# A nanobody against Sulfuricurvum chorismate mutase

A lone tryptophan, with its broad indole ring, sits on a helix near the C-terminus of the target, a chorismate mutase from Sulfuricurvum. The binder was a nanobody of 119 residues, with three variable loops (CDR1, CDR2 and CDR3) carried on a framework.

Target sequence: MTSLPDIRSAIDKIDSKIIALIADRRSLVLSAAPFKDSPVGETGVRVPERITSMLLSIRLQADEKGLDPDFMEKLFSELIEHSIGLEHEEWLSLAENK

Starting nanobody: QVQLVESGGGLVQAGGTLKLSCAASGSSFSILAMAWYRQAPGKQRELVASILSDGYTRYADSVKGRFTISKDNAENTLYLRMNSLKPEDTAVYYCKAVVNQGGRRLGYWGQGTQVTVSS

Folding the sequences together gives this model.
């Protein structure tokens, strides 16, 4: 029989893995900044069409896994907005300093 | 070369308003983005607000709703209107321009303007 402490321990381990994946995601977001040549467009700092595409994919994946798509979209929207801010700041910092 | 000159800093009481200006001058460049940063004593320089060449703006959470970044493209001048100032806004404020110059993405900094907010 699995106990409540065992379940809580297992959740804690999953949370640690989620945090690690978020850290990996952050590193990739920052790695994209050097490839952005302009403030807008497909290779620009801000890409609204990609955000829409990401959120649609997230909703479809959530539905497929039996998760609430509205909740998952909300969660990822916050993560994506935070990530855009980080990438934006990184992009500004990468200009060759004069 | 590109030069940035900030102005408009000073001493103001809490709750007050200031407007900072940053004039960009030089030859053979186009502005991709401009930004205001600030650095309080003993702290790292932090991004306060930015504006891209198409007008898109972003703000640090700590200033959102109180500060407004804007630009005058004809004058190559960046502005920061700071309302509801708090003692924690006390810092040297720096202007940064990210430009395209000769096909290179270059960053230029102003020399800073002091903002002091007294309680």
């Amino acid at each position: 029989m699995t106990s409540l402490p065992d379940i809580r321990s297992a959740i804690d381990k999953i949370d640690s893995k989620i945090i690690a994946l978020i850290a990996d995601r952050r590193s990739l977001v920052l790695s994209a900044a050097p490839f952005k040549d302009s403030p807008v467009g497909e290779t620009g700092v801000r890409v609204p069409e990609r955000i829409t595409s990401m959120l649609l994919s997230i909703r479809l994946q959530a539905d497929e896994k039996g998760l609430d798509p509205d909740f998952m979209e909300k969660l990822f929207s916050e993560l994506i907005e935070h990530s855009i801010g980080l990438e934006h700041e990184e992009w500004l910092s990468l200009a060759e300093n004069k | 070369q590109v030069q940035l000159v900030e102005s408009g800093g000073g001493l103001v009481q809490a709750g007050g308003t200031l407007k900072l200006s940053c004039a960009a001058s030089g030859s053979s460049f186009s502005i991709l983005a401009m930004a205001w940063y600030r650095q309080a004593p003993g702290k790292q320089r932090e991004l306060v607000a930015s504006i891209l060449s198409d007008g898109y703006t972003r703000y640090a959470d700590s200033v959102k709703g109180r500060f407004t970044i804007s630009k005058d493209n004809a004058e190559n001048t960046l502005y920061l209107r700071m309302n509801s100032l708090k003692p924690e806004d006390t810092a040297v404020y720096y202007c940064k321009a990210v430009v395209n110059q000769g096909g290179r993405r270059l960053g230029y900094w102003g020399q800073g303007t002091q903002v002091t907010v007294s309680s």

All structures and binding changes came from computational prediction, and none was measured. A script made each variant from the working design, meaning the best sequence up to that point. Mutations always refer to the nanobody, and target residues are marked as such.

## Across the three loops

The predicted binding outlook for A33K with Y56T was negative relative to the starting sequence. The pair put a long, positively charged side chain into CDR1 and replaced a CDR2 ring with a small polar group. Neither the start nor the variant could be placed reliably on the target, so no contacts explained the decline.

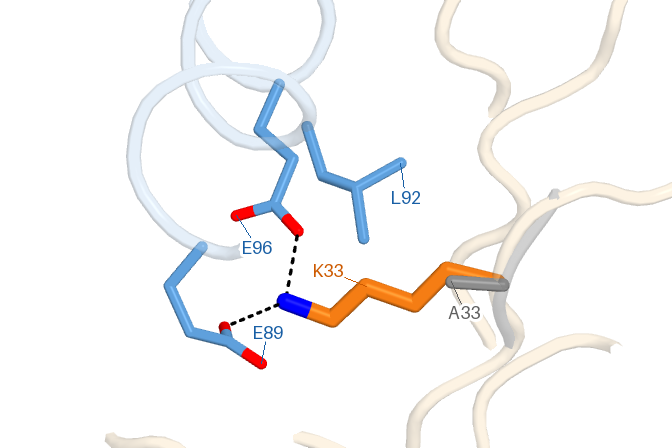
A33K near target E89, L92 and E96, with the old binder laid onto the new pose; the old side chain is gray, the new one orange and the target's residues blue. These views use one predicted model apiece and draw its polar contacts as dashes; a bond that most other predictions lack is treated as absent in the text.

Computed binding strength for the L32I and G107I variant seemed lower than for the working design. Both mutations introduced a side chain that branches close to the backbone, one in CDR1 and one in place of a flexible CDR3 glycine. The binding mode stayed uncertain, and the starting sequence was retained.

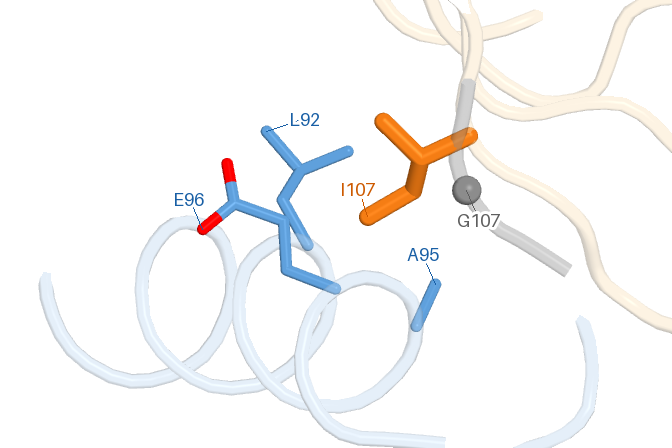
G107I beside target L92, A95 and E96.

Against this target, the R58Y and G107A variant was predicted to be a better binder than the working design. A well-defined complex emerged where there had been none. In CDR2, Y58 lay against target G85 and H88, where the glycine's lack of a side chain plausibly left room for a flat ring on the helix. In CDR3, A107 touched target A95 and formed backbone hydrogen bonds with the main chain of target E96 and K98. This variant could not divide the credit, and both mutations were carried forward.

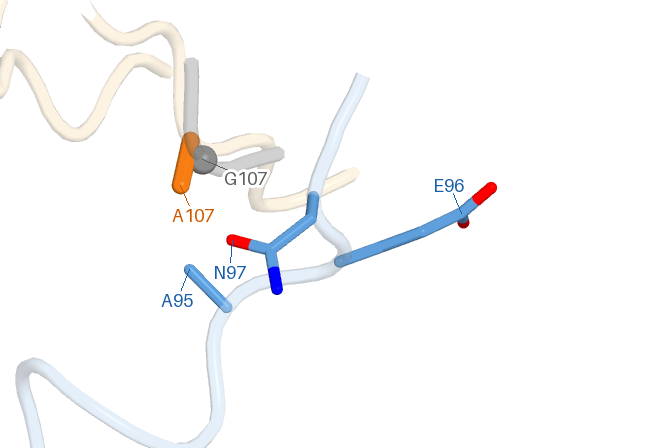
G107A with target A95, E96 and N97.

## The target's tail and tryptophan

Modelled in complex with the target, the Y108R variant appeared a far weaker binder than the working design. Y108 in CDR3 had rested against target K98, the last residue of the chain, and with arginine the nanobody had no dependable placement. A ring can lie along the hydrocarbon stem of a lysine, whereas arginine may have brought an unwelcome second positive charge.

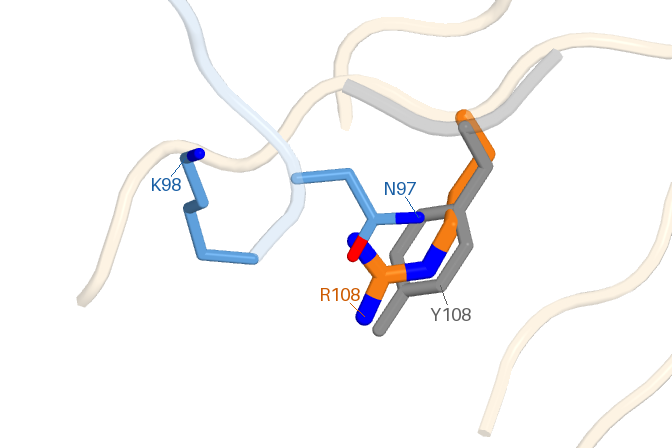
Y108R next to target N97 and K98.

The L32V and R105Y variant was expected to bind far more weakly than the working design. L32 in CDR1 had touched target P39 and W91, the tryptophan. R105 in CDR3 had also leaned on target W91, while hydrogen bonding to the backbones of target K36 and E96. The mutated complex was poorly defined. Valine may have been too short to span its two partners, and tyrosine may have lacked arginine's flexible reach, but the effects were not separated.

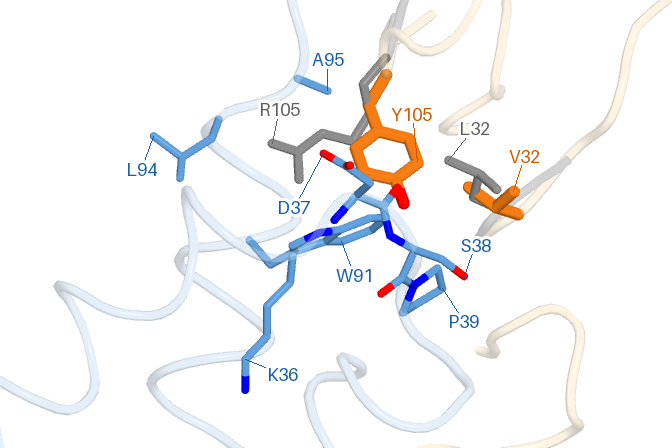
R105Y and L32V laid onto the earlier design's pose, near target K36, P39, W91 and A95.

For Y58N with V98A, the computed binding outlook was strongly negative. The working design had Y58 against target G85 and H88, and V98 of CDR3 against target W91 and A95. Both side chains shrank, and the nanobody could no longer be positioned with confidence. Losing nonpolar surface at two points along the site was a likely cause.

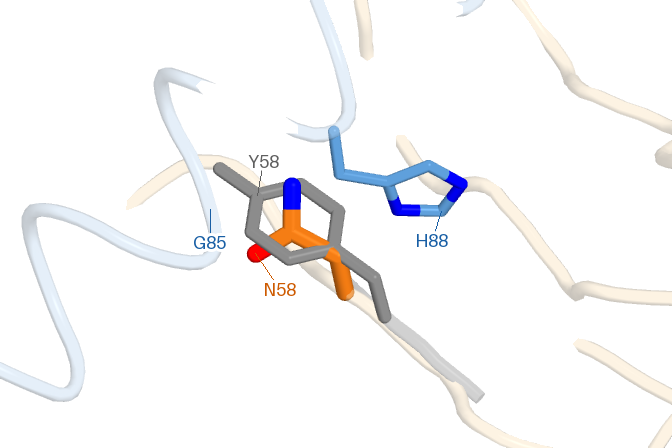
Y58N facing target G85 and H88.

## The target's helix and proline-valine loop

Predicted binding strength for the L52V and V99I variant was higher than for the working design. L52 in CDR2 had contacted target P39 and H88, while the shorter valine kept only the proline. Position 99 in CDR3 had no persistent partner before or after. Valine may have eased the fit beside the helix, though no new contact accounted for the gain. Both mutations joined the working design.

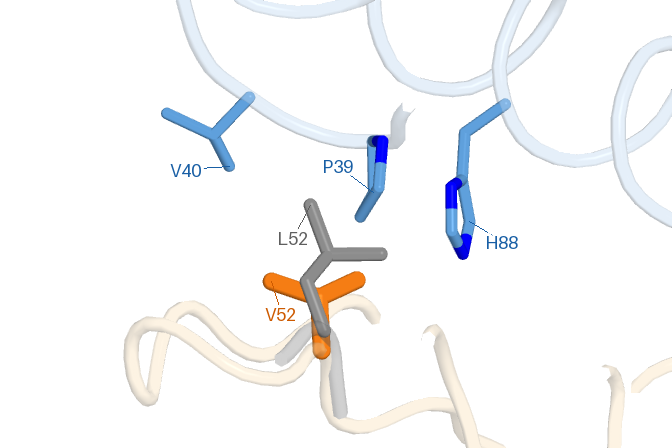
L52V near target P39, V40 and H88.

The A35Y and R104Y variant was predicted to be a much worse binder of the target than the working design. A35 in CDR1 had only grazed target L92, and R104 in CDR3 had formed a salt bridge with target E96 while sitting near the like charge of target K98. No reliable complex remained. A bulky ring at 35 may have crowded the interface, the missing salt bridge may have mattered, or both.

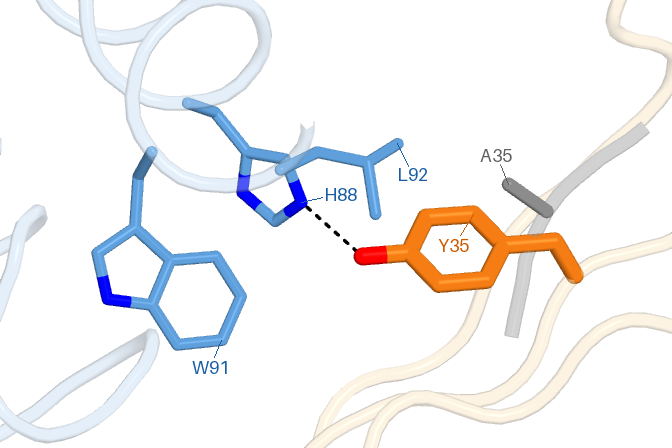
A35Y with target H88, W91 and L92.

In the modelled complex, the S50L and S53Y variant seemed a weaker binder than the working design. In CDR2, S50 had hydrogen bonded to target H88, and leucine replaced that bond with packing against target H88 and L92. S53 had just brushed target P39, whereas tyrosine covered target P39 and V40.

The neighbours shifted too. D54 gained a salt bridge to target R46, Y56 reached target H88 and V98 reached target L92. Meanwhile L47 lost target L92, D54 lost target V40 and Y58 lost target H88. The added contacts apparently did not repay the loss of a hydrogen bond and of the earlier fit.

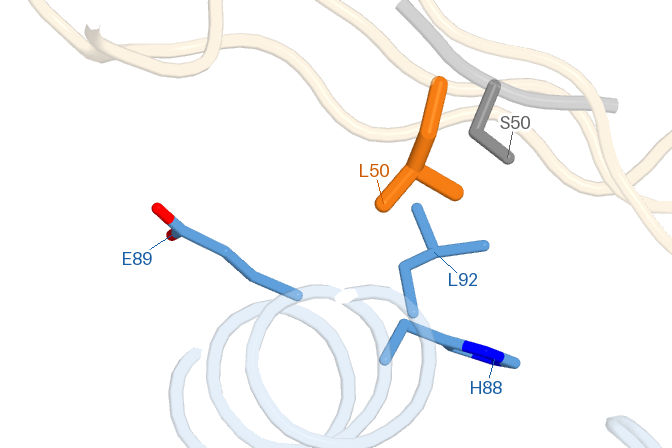
S50L beside target H88, E89 and L92.

Much weaker binding than the working design's was expected of the K96Y and R105I variant. In CDR3, K96 had donated a hydrogen bond to the backbone of target L92. R105 had lain against target W91 and A95, with its main chain bonded to that of target E96. Afterwards the nanobody's placement was uncertain. Carbonyls left exposed at a helix end suit a lysine's amino group, so losing it could have contributed, as could the shorter side chain at 105.

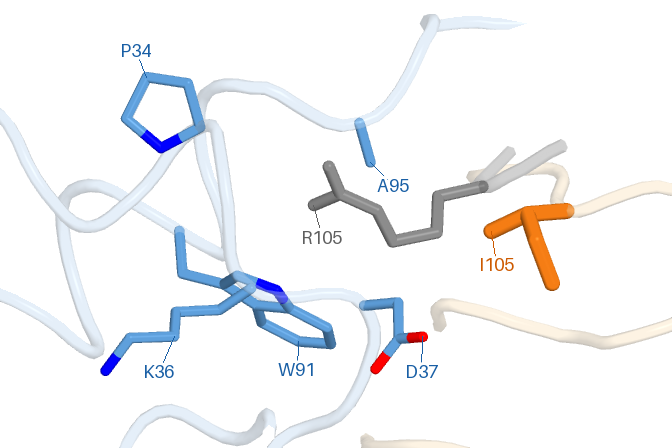
R105I laid onto the earlier design's pose, among target K36, D37, W91 and A95.

## The CDR2 tyrosines

Y58R had a sharply negative outlook for predicted binding. In the working design, Y58 contacted target I84, G85 and H88 and hydrogen bonded to target R46. Restoring the original arginine was enough to leave the complex ill-defined, which isolated the tyrosine's importance. Its ring probably suited the helix surface, while arginine would have put a positive charge near target R46.

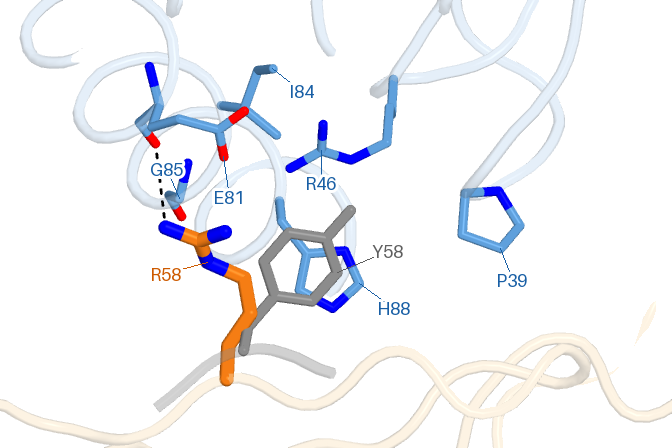
Y58R with target R46, I84, G85 and H88.

Computed binding strength for the Y56N and Y58H variant fell below that of the working design. Y56 had rested on target V40 and R46, but asparagine found no lasting contact. H58 kept target G85 and H88, yet lost target I84 and the hydrogen bond to target R46. The smaller ring seemed to do only part of tyrosine's job, although either mutation could have caused the decline.

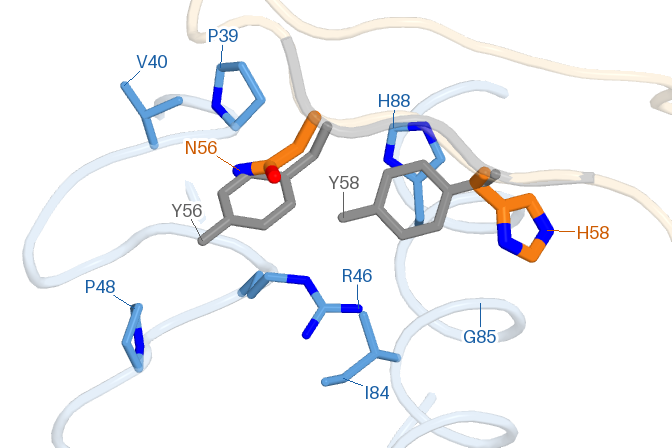
Y58H and Y56N near target V40, R46, I84, G85 and H88.

## CDR3 and positions away from the target

The L106Y variant was predicted to be about as good a binder of the target as the working design. Leucine and tyrosine at this CDR3 position both lay against target E96 and K98. R104 was no longer close to the like charge of target K98, but this brought no evident benefit. Either large side chain appeared adequate, and leucine stayed.

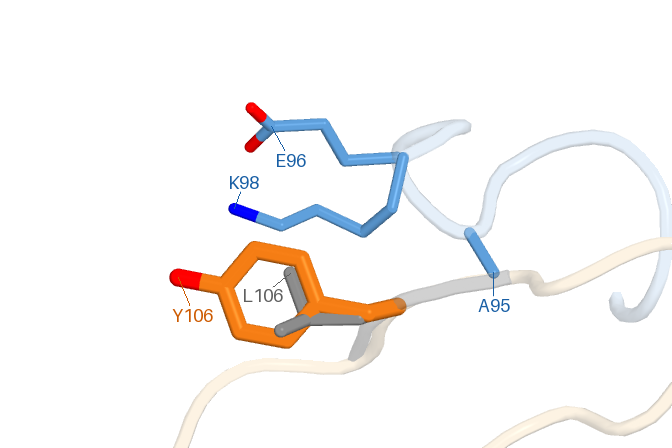
L106Y beside target A95, E96 and K98.

Modelled with the target, the M34E and Q101V variant appeared a stronger binder than the working design. Neither position 34 in CDR1 nor position 101 in CDR3 touched the target consistently, before or after, so the contacts did not explain the gain. An indirect effect on loop shape was possible but unproven. Both mutations were carried forward.

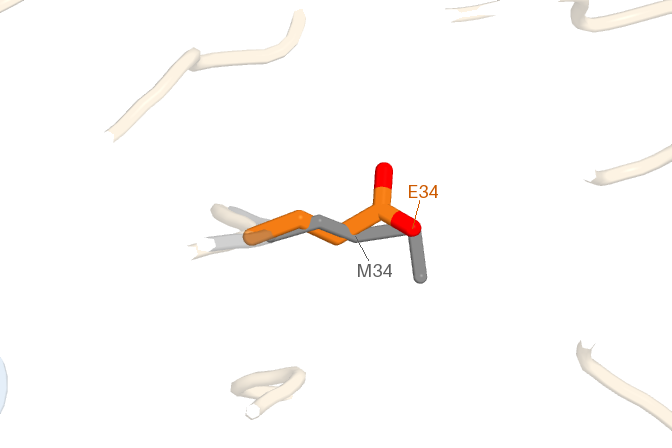
M34E, with no target residue close enough to be drawn.

## Nonpolar contacts across the site

The D54A and Y58N variant was expected to bind more weakly than the working design. D54 in CDR2 had sat against target V40, which alanine scarcely reached. N58 retained target H88 but gave up target I84, G85 and the hydrogen bond to target R46. Elsewhere, R105 gained a hydrogen bond to the backbone of target W91, apparently too little to offset the thinner CDR2 packing.

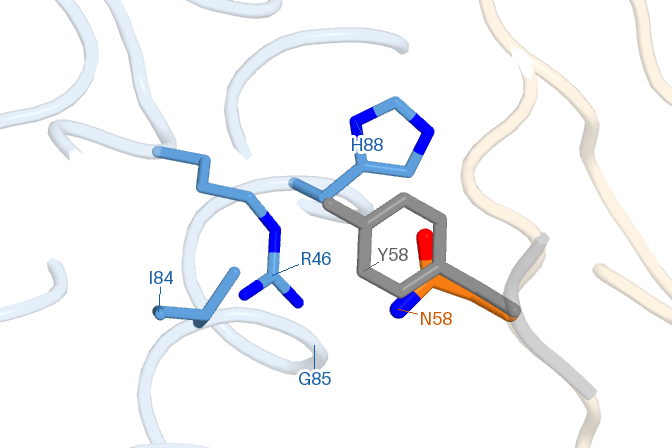
Y58N among target R46, I84, G85 and H88.

The modelled binding outlook for V98N with Y108A was very poor compared with the working design. V98 had supplied a nonpolar surface for target W91 and A95, and Y108 had lain against target K98. With a polar amide at one position and only a methyl group at the other, no convincing complex formed. Both positions had figured in earlier large losses, so either mutation could have been responsible.

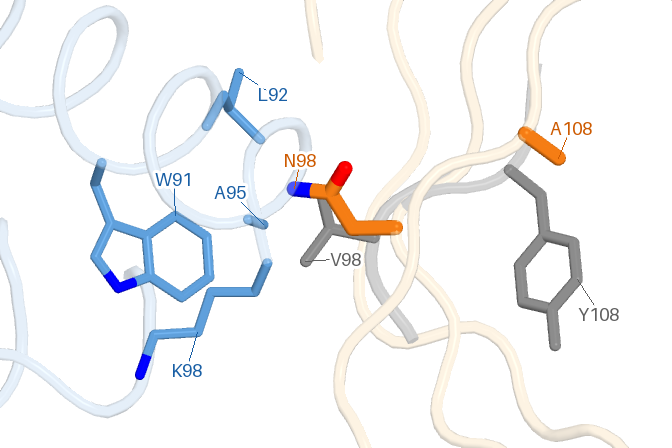
V98N and Y108A with target W91, L92, A95 and K98.

Predicted binding strength for the L32F and L106N variant was far lower than for the working design. L32 had bridged target P39 and W91, and L106 had contacted target E96 and K98. The variant's position on the target was unresolved. Phenylalanine may have been too bulky between proline and tryptophan, and asparagine may have lacked the packing surface that leucine and tyrosine both offered at 106.

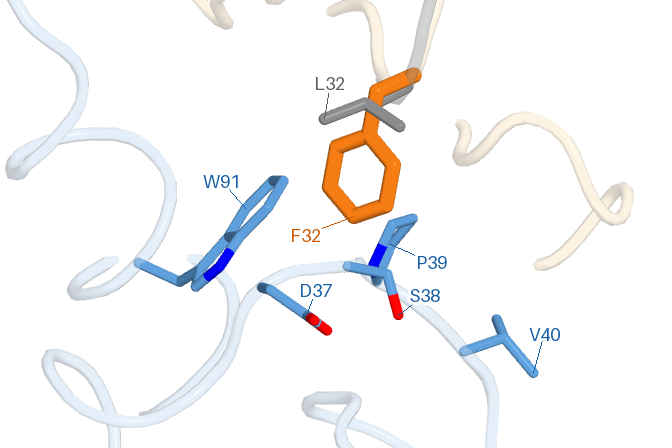
L32F laid onto the earlier design's pose, near target P39, V40 and W91.

## The edges of CDR2 and CDR1

Against the target, the D54E variant was computed to be a better binder than the working design. Aspartate and glutamate both contacted target V40, and no new salt bridge appeared. The gain belonged to this mutation alone, but the unchanged contacts left its cause open. Glutamate's extra methylene may have fitted the valine more comfortably. E54 entered the working design.

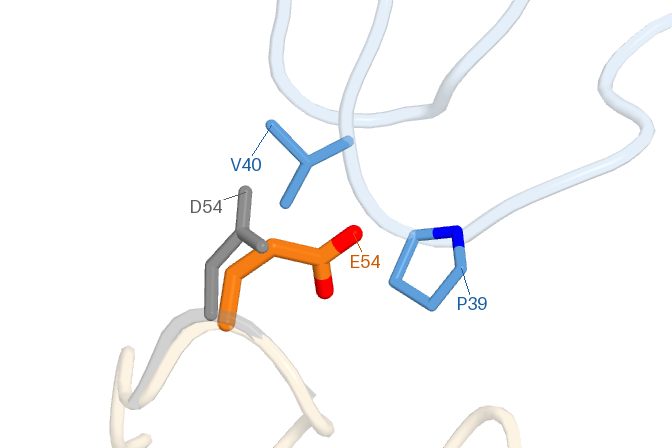
D54E next to target P39 and V40.

In the modelled complex, the F29E and S53T variant seemed to bind about as well as the working design. Neither position 29 in CDR1 nor position 53 in CDR2 held a regular contact with the target in either sequence. That was consistent with even a swap from ring to acid making little difference. The mutations were not kept.

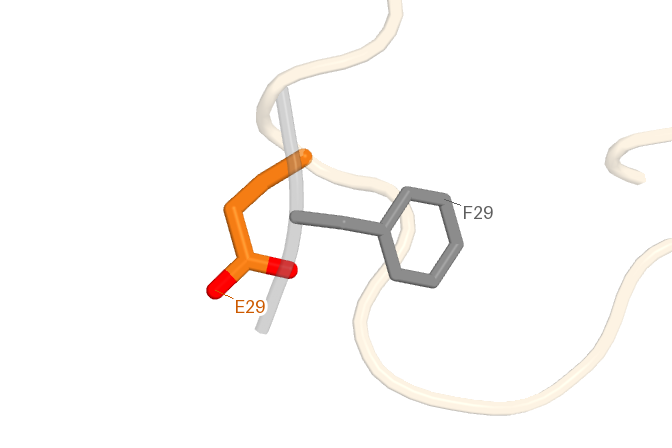
F29E, with no target residue near enough to be shown.

## The interface as a whole

The best design overall was the D54E variant, which carried M34E, L52V, D54E, R58Y, V99I, Q101V and G107A relative to the start. It was predicted to bind far better than the starting nanobody, and its interface was modelled with confidence.

Final nanobody: QVQLVESGGGLVQAGGTLKLSCAASGSSFSILAEAWYRQAPGKQRELVASIVSEGYTYYADSVKGRFTISKDNAENTLYLRMNSLKPEDTAVYYCKAVINVGGRRLAYWGQGTQVTVSS

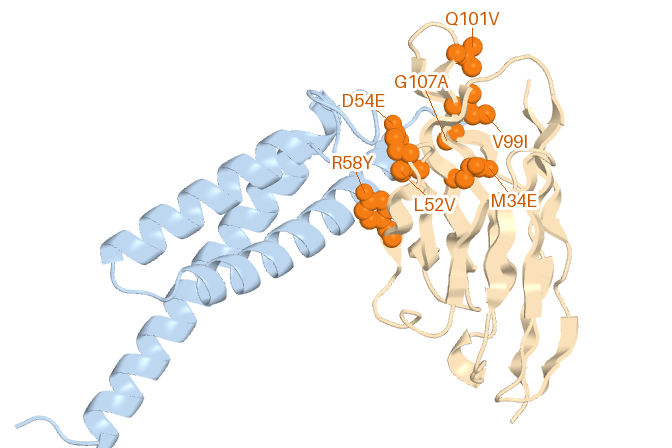
The whole final complex, with the target pale blue, the nanobody pale orange and the side chains that differ from the start as orange spheres.

Along the target's helix, the predictions favored tyrosine at nanobody position 58, with its ring against target I84, G85 and H88 and a hydrogen bond to target R46. Arginine there was far worse, and variants containing asparagine or histidine also lost ground. Nearby, the favored design kept a small polar S50 for target H88, framework L47 against target E89 and L92, and K96 bonded to the backbone of target L92.

Around target W91 and the loop bearing target P39 and V40, the predictions favored medium-sized aliphatic side chains at L32, V52 and V98, together with the long R105, the ring of Y56, and glutamate over aspartate at 54. Along the target's tail, they favored backbone pairing through R105 and a small A107, leucine or tyrosine at 106, and tyrosine at 108. A salt bridge from R104 to target E96 and a hydrogen bond from framework W109 to target N97 completed that edge.

The clearest things to avoid were arginines at 58 and 108, each near a positively charged target residue. Evidence from paired mutations, and so less certain, also argued against added bulk at 35 or 50, a reshaped side chain at 32, a smaller or polar one at 56 or 98, and replacement of the basic residues at 96, 104 and 105. Overall, the predictions favored a close fit that preserved the hydrogen bonds to the target's helix and tail, and extra contacts alone did not ensure a gain.